# Nanobody variants against a PemK/MazF family toxin

The target was a bacterial PemK/MazF family toxin from a type II toxin-antitoxin system.

Target sequence: MKRGEIYWYTFKAPDKRRPILVLTRNTIIPYLNTVTIAPITTRIRDIPSEVLLTTEDGMYETCVINFDNIQTVSQTKIGKIITRLSPERLDDIRKAISFALELDNNLW

Starting nanobody, numbered sequentially along the chain: QVQLVESGGGLVQPGGSLRLSCAASGFNFDRFFMNWVRQPPGKGLEWVSGIDPEGETQTYADSVEGRFTIIRDNDKKMVYLQMTSLKTEDTAVYYCARERFAGDDEDEDDFEVEGQGTQVTVSS

All binding calls came from modelled interfaces, so structures and outcomes alike were computed, not measured.

## 1. Variant E56W, G103D

Replacements E56W and G103D drew a predicted binding call of greatly weakened relative to the starting design, which remained the reference. Binder Glu56 had formed a salt bridge with target Lys80, and the Gly103 backbone had hydrogen-bonded to target Arg18. The variant could not be placed reliably. It removed one carboxylate and added another to an already acidic loop, and either change might have been responsible.

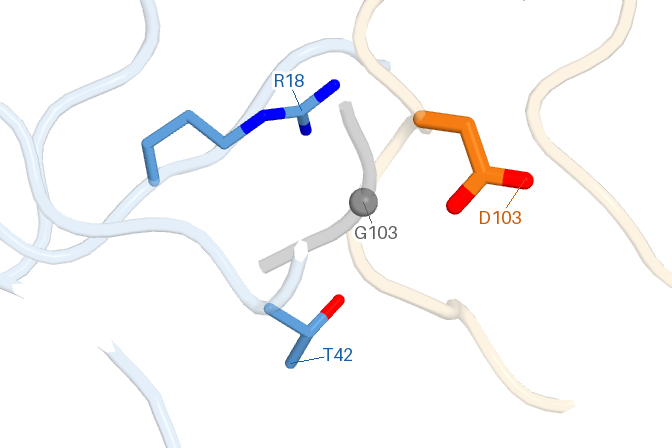
G103D overlaid on the reference pose, with the old residue in gray, the new one in orange, and target Arg18 and Thr42 in blue. In every panel, a dashed line is a polar contact in that particular model; some don't hold up in repeat predictions, and the text doesn't count them.

## 2. Variant D52G, F101V

When D52G and F101V were introduced into the reference, predicted binding fell sharply. Binder Asp52 had paired with target Lys80, while Phe101 had nestled among target Trp8, Pro19, Thr42, Tyr60, Glu61 and Cys63. No dependable pose emerged. Valine was probably too short to span the surface covered by the phenyl ring, although its effect could not be separated from that of Gly52.

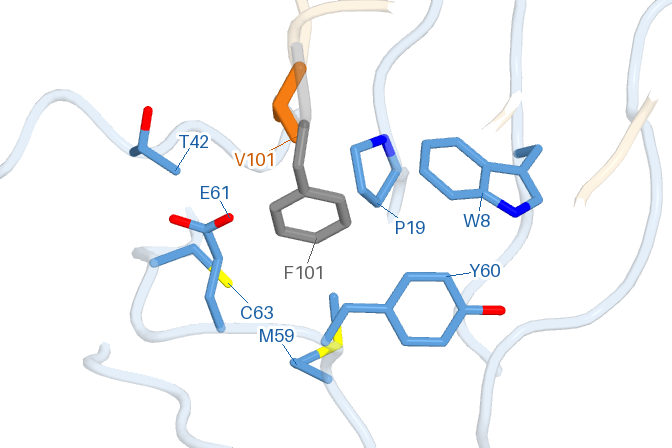
F101V overlaid on the reference pose, among target Trp8, Pro19, Thr42, Tyr60 and Glu61.

## 3. Variant G103I, D109L

The G103I, D109L variant was predicted to bind on par with the reference and was not kept. Ile103 preserved the backbone hydrogen bond to target Arg18 and added hydrophobic contact with target Phe11. Asp109 had only grazed target Asp15 and Lys16, and Leu109 found no lasting partner.

The binder shifted, gaining contacts from Arg31, Phe32 and Phe33 to target Arg17, Tyr60 and Asp15, respectively. It lost both salt bridges to target Lys80 and the packing of its Trp47 against target Pro14. Gains and losses may have cancelled.

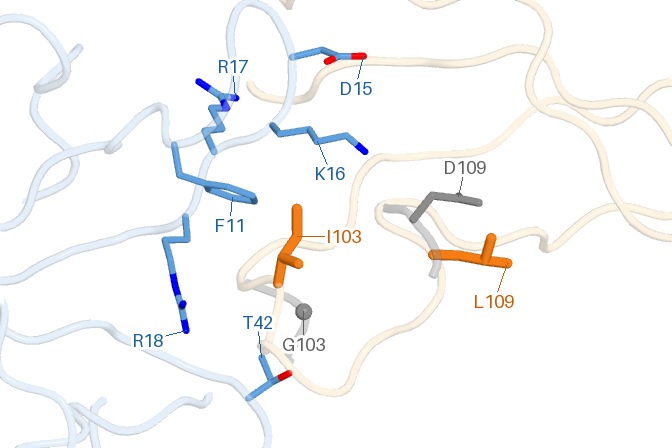
G103I and D109L with target Phe11, Asp15, Lys16 and Arg18.

## 4. Variant P53N, D104T

The computed binding verdict for P53N and D104T was much worse. Binder Pro53 had made no consistent contact, whereas Asp104 had lain against target Arg43 and formed a backbone hydrogen bond with target Arg18. The variant's placement was uncertain. Threonine may have cost a useful negative charge between two arginines, or losing proline may have loosened its own loop.

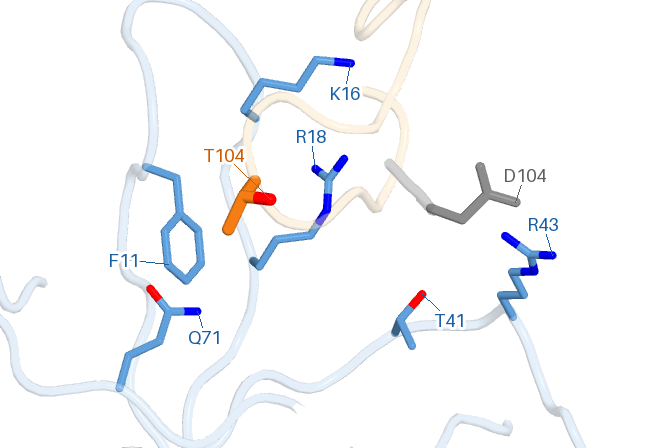
D104T overlaid on the reference pose, near target Arg18, Thr41 and Arg43.

## 5. Variant F33Y, A102E

For F33Y with A102E, the call was a large drop in predicted binding, with no trustworthy pose. Binder Phe33 had rested on target Trp8 and Arg17. Ala102 had fitted against target Pro19 and Thr41, its backbone hydrogen-bonded to target Thr41 and Thr42. Such a close approach probably left little room for glutamate, though the new hydroxyl at position 33 could also have interfered.

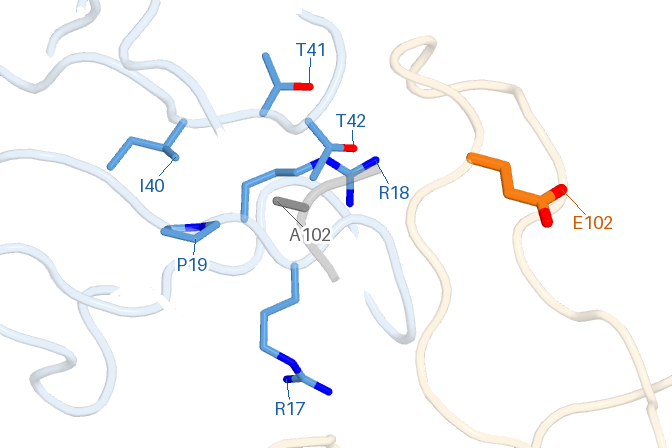
A102E overlaid on the reference pose, beside target Pro19, Ile40, Thr41 and Thr42.

## 6. Variant A102T, D110I

When A102T and D110I entered the reference, modelled binding was greatly weakened and no reliable arrangement was found. Binder Asp110 had formed a salt bridge with target Arg18 and hydrogen bonds with target Asp15 and Lys16, despite sharing the negative charge of Asp15. Isoleucine could offer no polar side-chain contacts, and branched Thr102 may have crowded the snug alanine site. Neither replacement was tested alone.

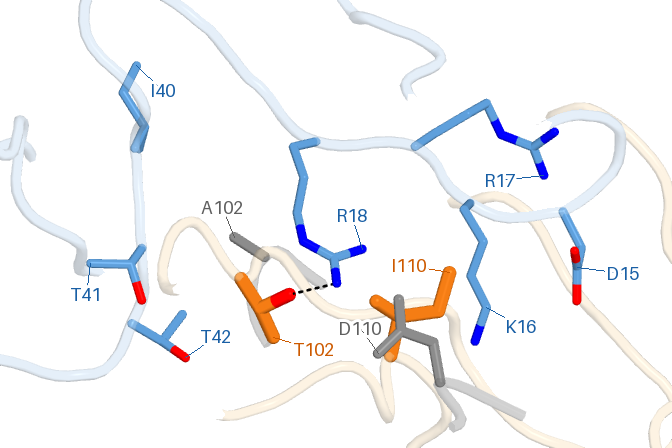
A102T and D110I with target Asp15, Lys16, Arg18, Thr41 and Thr42.

## 7. Variant F33I, D109Y

The F33I, D109Y variant was expected to bind far more weakly than the reference. It removed the binder ring that had met target Trp8 and Arg17, and put a bulky tyrosine where aspartate had skimmed target Asp15 and Lys16. Lost aromatic packing may have mattered in this background, but without a credible pose the cause stayed open.

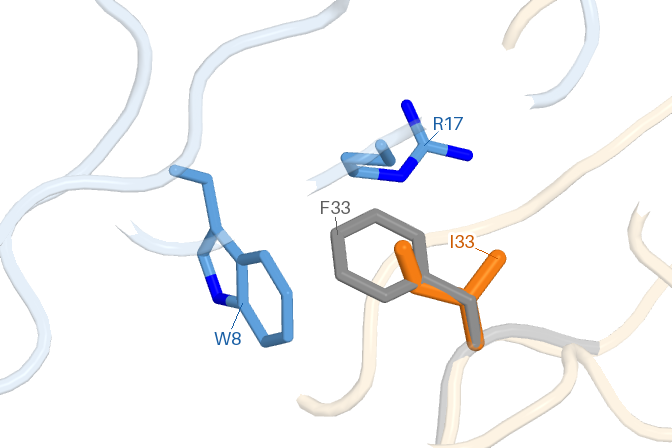
F33I overlaid on the reference pose, next to target Trp8 and Arg17.

## 8. Variant R31K, G103P

The predicted verdict for R31K and G103P was weaker binding. Binder Arg31 had leaned on target Tyr60, and Gly103 had made its backbone hydrogen bond to target Arg18. Lysine retained the charge but not the flat guanidinium group, while proline restricted a flexible backbone. The variant had no well-defined pose to show which change mattered.

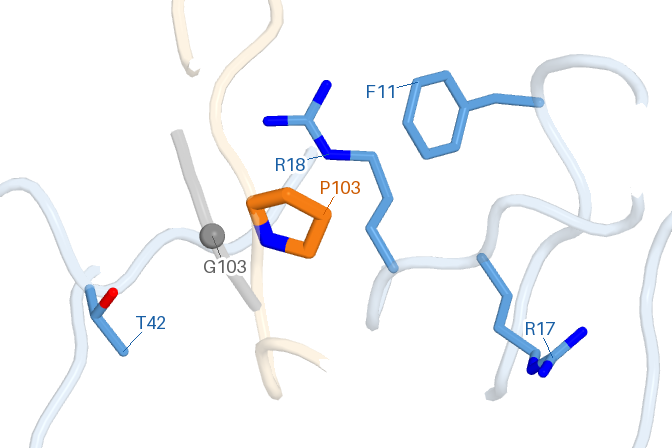
G103P with target Phe11, Arg17, Arg18 and Thr42.

## 9. Variant R31F, F111G

Replacements R31F and F111G received a computed binding call of much weaker than the reference. Binder Arg31 had contacted target Tyr60, and Phe111 had covered target Pro14 and Asp15. New contacts could not be assigned with confidence. Glycine may have left the long loop too mobile, or phenylalanine may have been a poor substitute for the flexible, charged arginine.

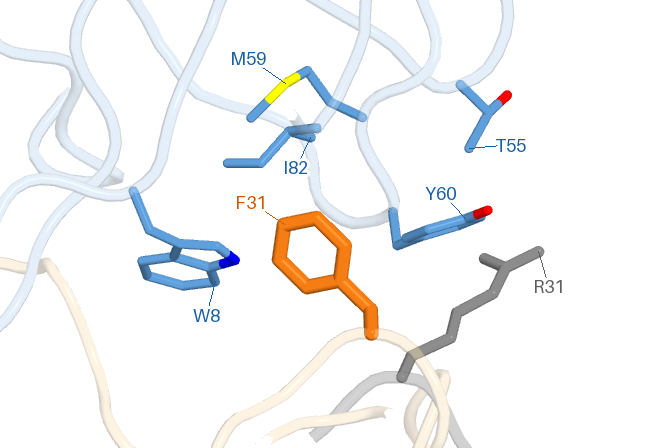
R31F with target Trp8, Met59 and Tyr60.

## 10. Variant F33E, G103Y

With F33E and G103Y introduced, predicted binding deteriorated severely, and the binder had no convincing placement. Glutamate might have paired with target Arg17, but could not reproduce the aromatic packing of binder Phe33 on target Trp8. Isoleucine had been tolerated at position 103, so any difficulty there, near target Arg18, plausibly reflected tyrosine's larger size or different shape.

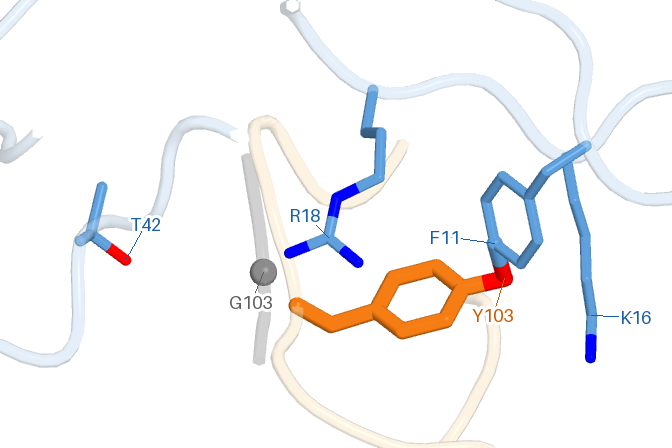
G103Y with target Phe11, Lys16, Arg18 and Thr42.

## 11. Variant E56D, D109Q, F111W

The E56D, D109Q, F111W variant had weaker modelled binding than the reference, still the starting design. Asp56 kept the salt bridge to target Lys80, and Gln109 made no persistent contact. Trp111 hydrogen-bonded to target Asp15 in place of the earlier packing on target Pro14 and Asp15.

Elsewhere, binder Phe101 exchanged target Thr42 and Cys63 for Met59, Gly103 gained a backbone hydrogen bond to target Thr41, and Asp110 lost one to target Asp15. The new contacts apparently did not repay the lost ones.

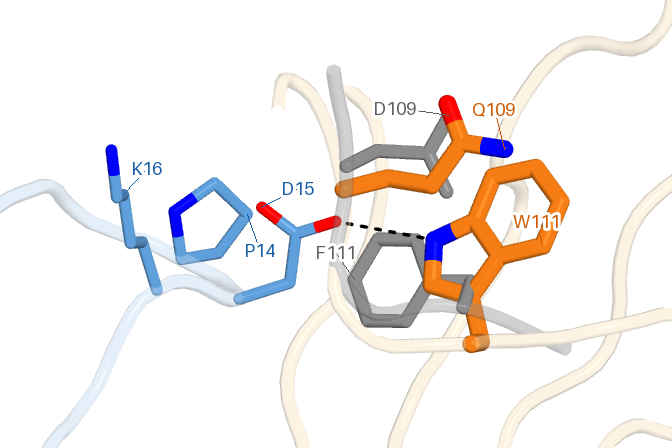
F111W and D109Q with target Pro14, Asp15 and Lys16.

## 12. Variant N28L, G103I, D110P

The verdict for N28L, G103I and D110P was improved predicted binding, and this variant became the reference. Leu28 reached target Tyr60, where asparagine had had no regular partner. Ile103 lay against target Phe11 and Lys16, and its backbone bonded to that of target Arg17, replacing the bond to Arg18. Pro110 still touched target Asp15, giving up aspartate's hydrogen bonds and salt bridge but also removing a close pair of negative charges.

The pose moved. Binder Phe32 met target Tyr60, Arg98 paired with target Glu61, and Phe101 reached target Met59. The salt bridges to target Lys80 and the contact of binder Trp47 with target Pro14 disappeared. Since variant 3 had carried G103I without a gain, the added packing at 28 or the relieved repulsion at 110 probably contributed.

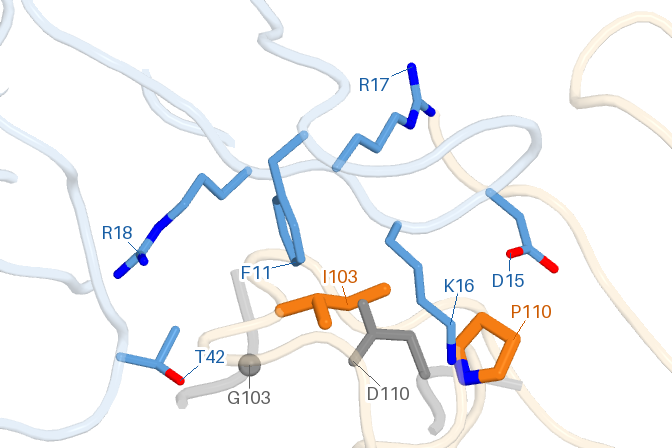
G103I and D110P with target Phe11, Asp15, Lys16, Arg17 and Arg18.

## 13. Variant R31K, I103P

For R31K with I103P, the predicted binding call was essentially unchanged, and the reference stood. Lys31 maintained contact with target Tyr60. Pro103 kept target Phe11 but engaged target Arg18 instead of Lys16 and Arg17. Among other changes, binder Ala102 regained a backbone hydrogen bond with target Thr42, while Asp104 lost a salt bridge to target Arg18. The same two residues had fared worse in variant 8, suggesting that tolerance depended on the surrounding sequence and pose.

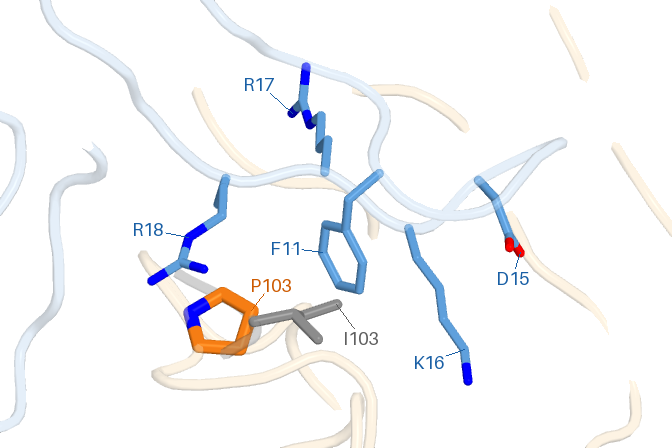
I103P with target Phe11, Lys16, Arg17 and Arg18.

## 14. Variant F101K, I103E, E106D

When F101K, I103E and E106D were introduced, computed binding was far weaker, with no secure pose. Binder Phe101 had occupied the patch around target Trp8, Pro19 and Tyr60, and Ile103 had covered target Phe11 and Lys16. Placing charges at both hydrophobic contacts was probably costly. Shortening Glu106, which had touched target Phe11, Lys12 and Lys16, may have added to the loss.

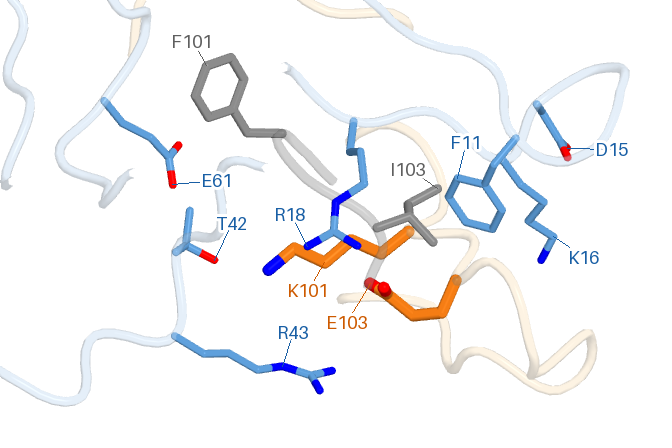
F101K and I103E overlaid on the reference pose, with target Phe11, Lys16, Arg18, Thr42 and Glu61.

## 15. Variant R31K, F111W

The R31K, F111W variant was predicted to bind more strongly than the reference and took its place. Lys31 rested against target Tyr60 as arginine had, and neither aromatic residue at binder position 111 held a stable target contact. The contacts did not explain the gain.

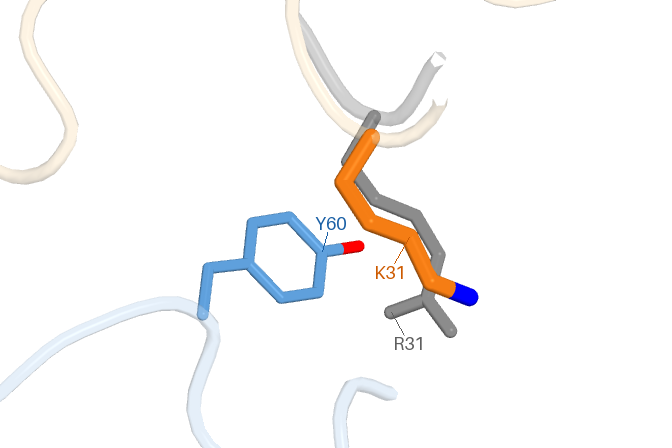
R31K beside target Tyr60.

## 16. Variant A102F, I103P, E108D

The modelled binding verdict for A102F, I103P and E108D was far worse, and the pose was unresolved. Binder Ala102 had touched target Thr41, Ile103 had bonded to the backbone of target Arg17, and Glu108 had formed a salt bridge with target Arg43. Because Pro103 had been tolerated in variant 13, crowding by Phe102 or the shorter reach of Asp108 seemed the likelier cause.

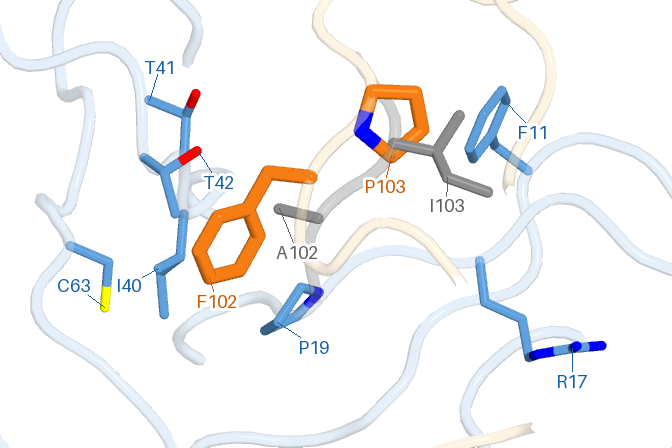
A102F and I103P with target Phe11, Arg17, Pro19, Thr41 and Thr42.

## 17. Variant F101L, A102I

Replacements F101L and A102I drew a call of greatly weakened predicted binding. Binder Phe101 had spanned target Trp8, Pro19, Thr42, Met59, Tyr60 and Glu61, with Ala102 against target Thr41. Both replacements were hydrophobic, yet no reliable complex resulted. This suggested that shape mattered here, with a flat ring followed by a small residue fitting better than two branched chains.

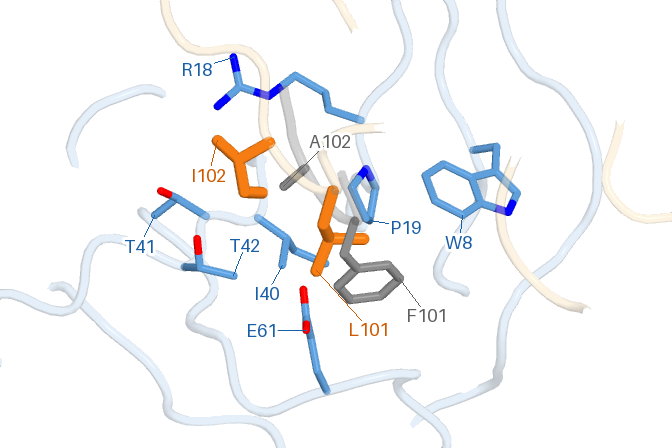
F101L and A102I with target Trp8, Pro19, Thr41, Thr42 and Glu61.

## 18. Variant L28W, E99W

Once L28W and E99W were added to the reference, expected binding weakened. Trp28 extended beyond leucine's contact with target Tyr60 to target Thr55, Gly58 and Met59, and formed a main-chain hydrogen bond with that tyrosine. Trp99 lay against target Asp15 but forfeited glutamate's salt bridge to target Arg17, and binder Ala102 lost contact with target Thr41. These losses appeared to outweigh the broader packing.

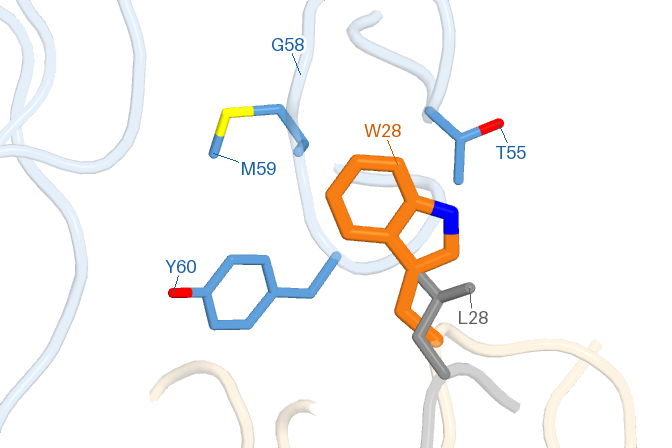
L28W with target Thr55, Gly58, Met59 and Tyr60.

## 19. Variant F33T, E56S

The computed verdict for F33T and E56S was improved binding, and both were carried forward. By this stage binder Phe33 only brushed target Arg17, and Glu56 had no enduring contact. Neither Thr33 nor Ser56 engaged the target consistently, so the contacts gave no direct explanation. Shedding an underused ring and an unpaired charge may have suited the shifted pose.

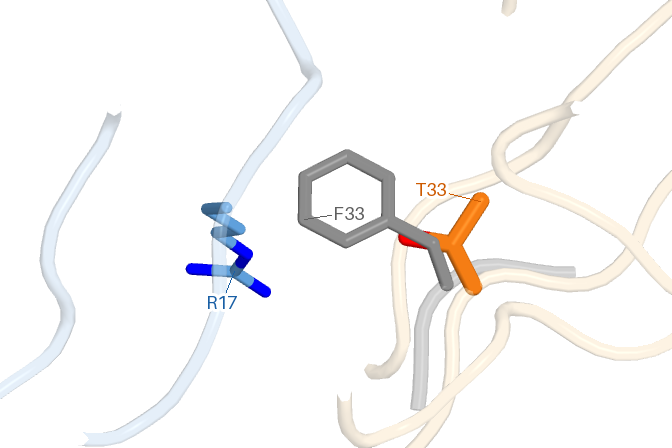
F33T near target Arg17.

## Best design

Variant 19 was the best overall, with predicted binding far better than the start and a confidently modelled interface. It carried N28L, R31K, F33T, E56S, G103I, D110P and F111W.

Final sequence: QVQLVESGGGLVQPGGSLRLSCAASGFLFDKFTMNWVRQPPGKGLEWVSGIDPEGSTQTYADSVEGRFTIIRDNDKKMVYLQMTSLKTEDTAVYYCARERFAIDDEDEDPWEVEGQGTQVTVSS

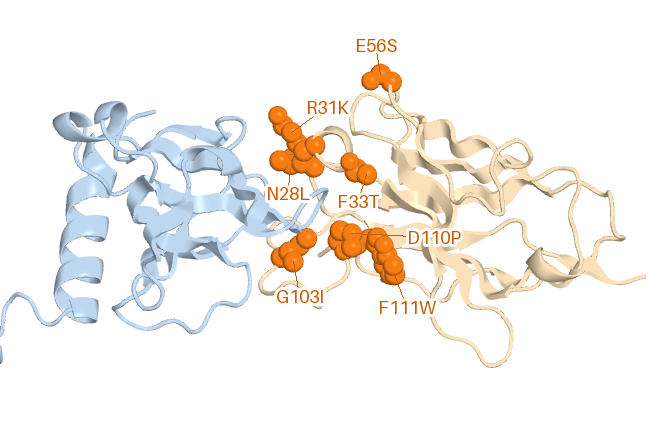
The whole final complex, with the target in pale blue, the binder in pale orange, and side chains that differ from the start as orange spheres.

## What the target wanted from a binder

The predictions favored a long loop with an aromatic ring, a small residue and a moderately sized hydrophobic residue in succession. Binder Phe101 covered the patch around target Trp8, Pro19 and Tyr60, Ala102 fitted against target Thr41, and Ile103 met target Phe11 and Lys16. Outside that loop, binder Leu28, Lys31 and Phe32 gathered their side chains around target Tyr60.

Complementary charges surrounded this core. Binder Glu99 paired with target Arg17, Asp104 and Glu108 with target Arg43, Glu106 with target Lys12, and Arg98 with target Glu61. Uncharged Pro110 sat beside target Asp15. Salt bridges to target Lys80 and the ring at binder position 33 were dispensable once the pose had shifted.

The predictions disfavored variants that replaced Phe101 with aliphatic or charged residues, enlarged Ala102, put an acid or tyrosine at 103, or removed the charge at 99 or 104. Because replacements always came in groups, each of these preferences remained an inference.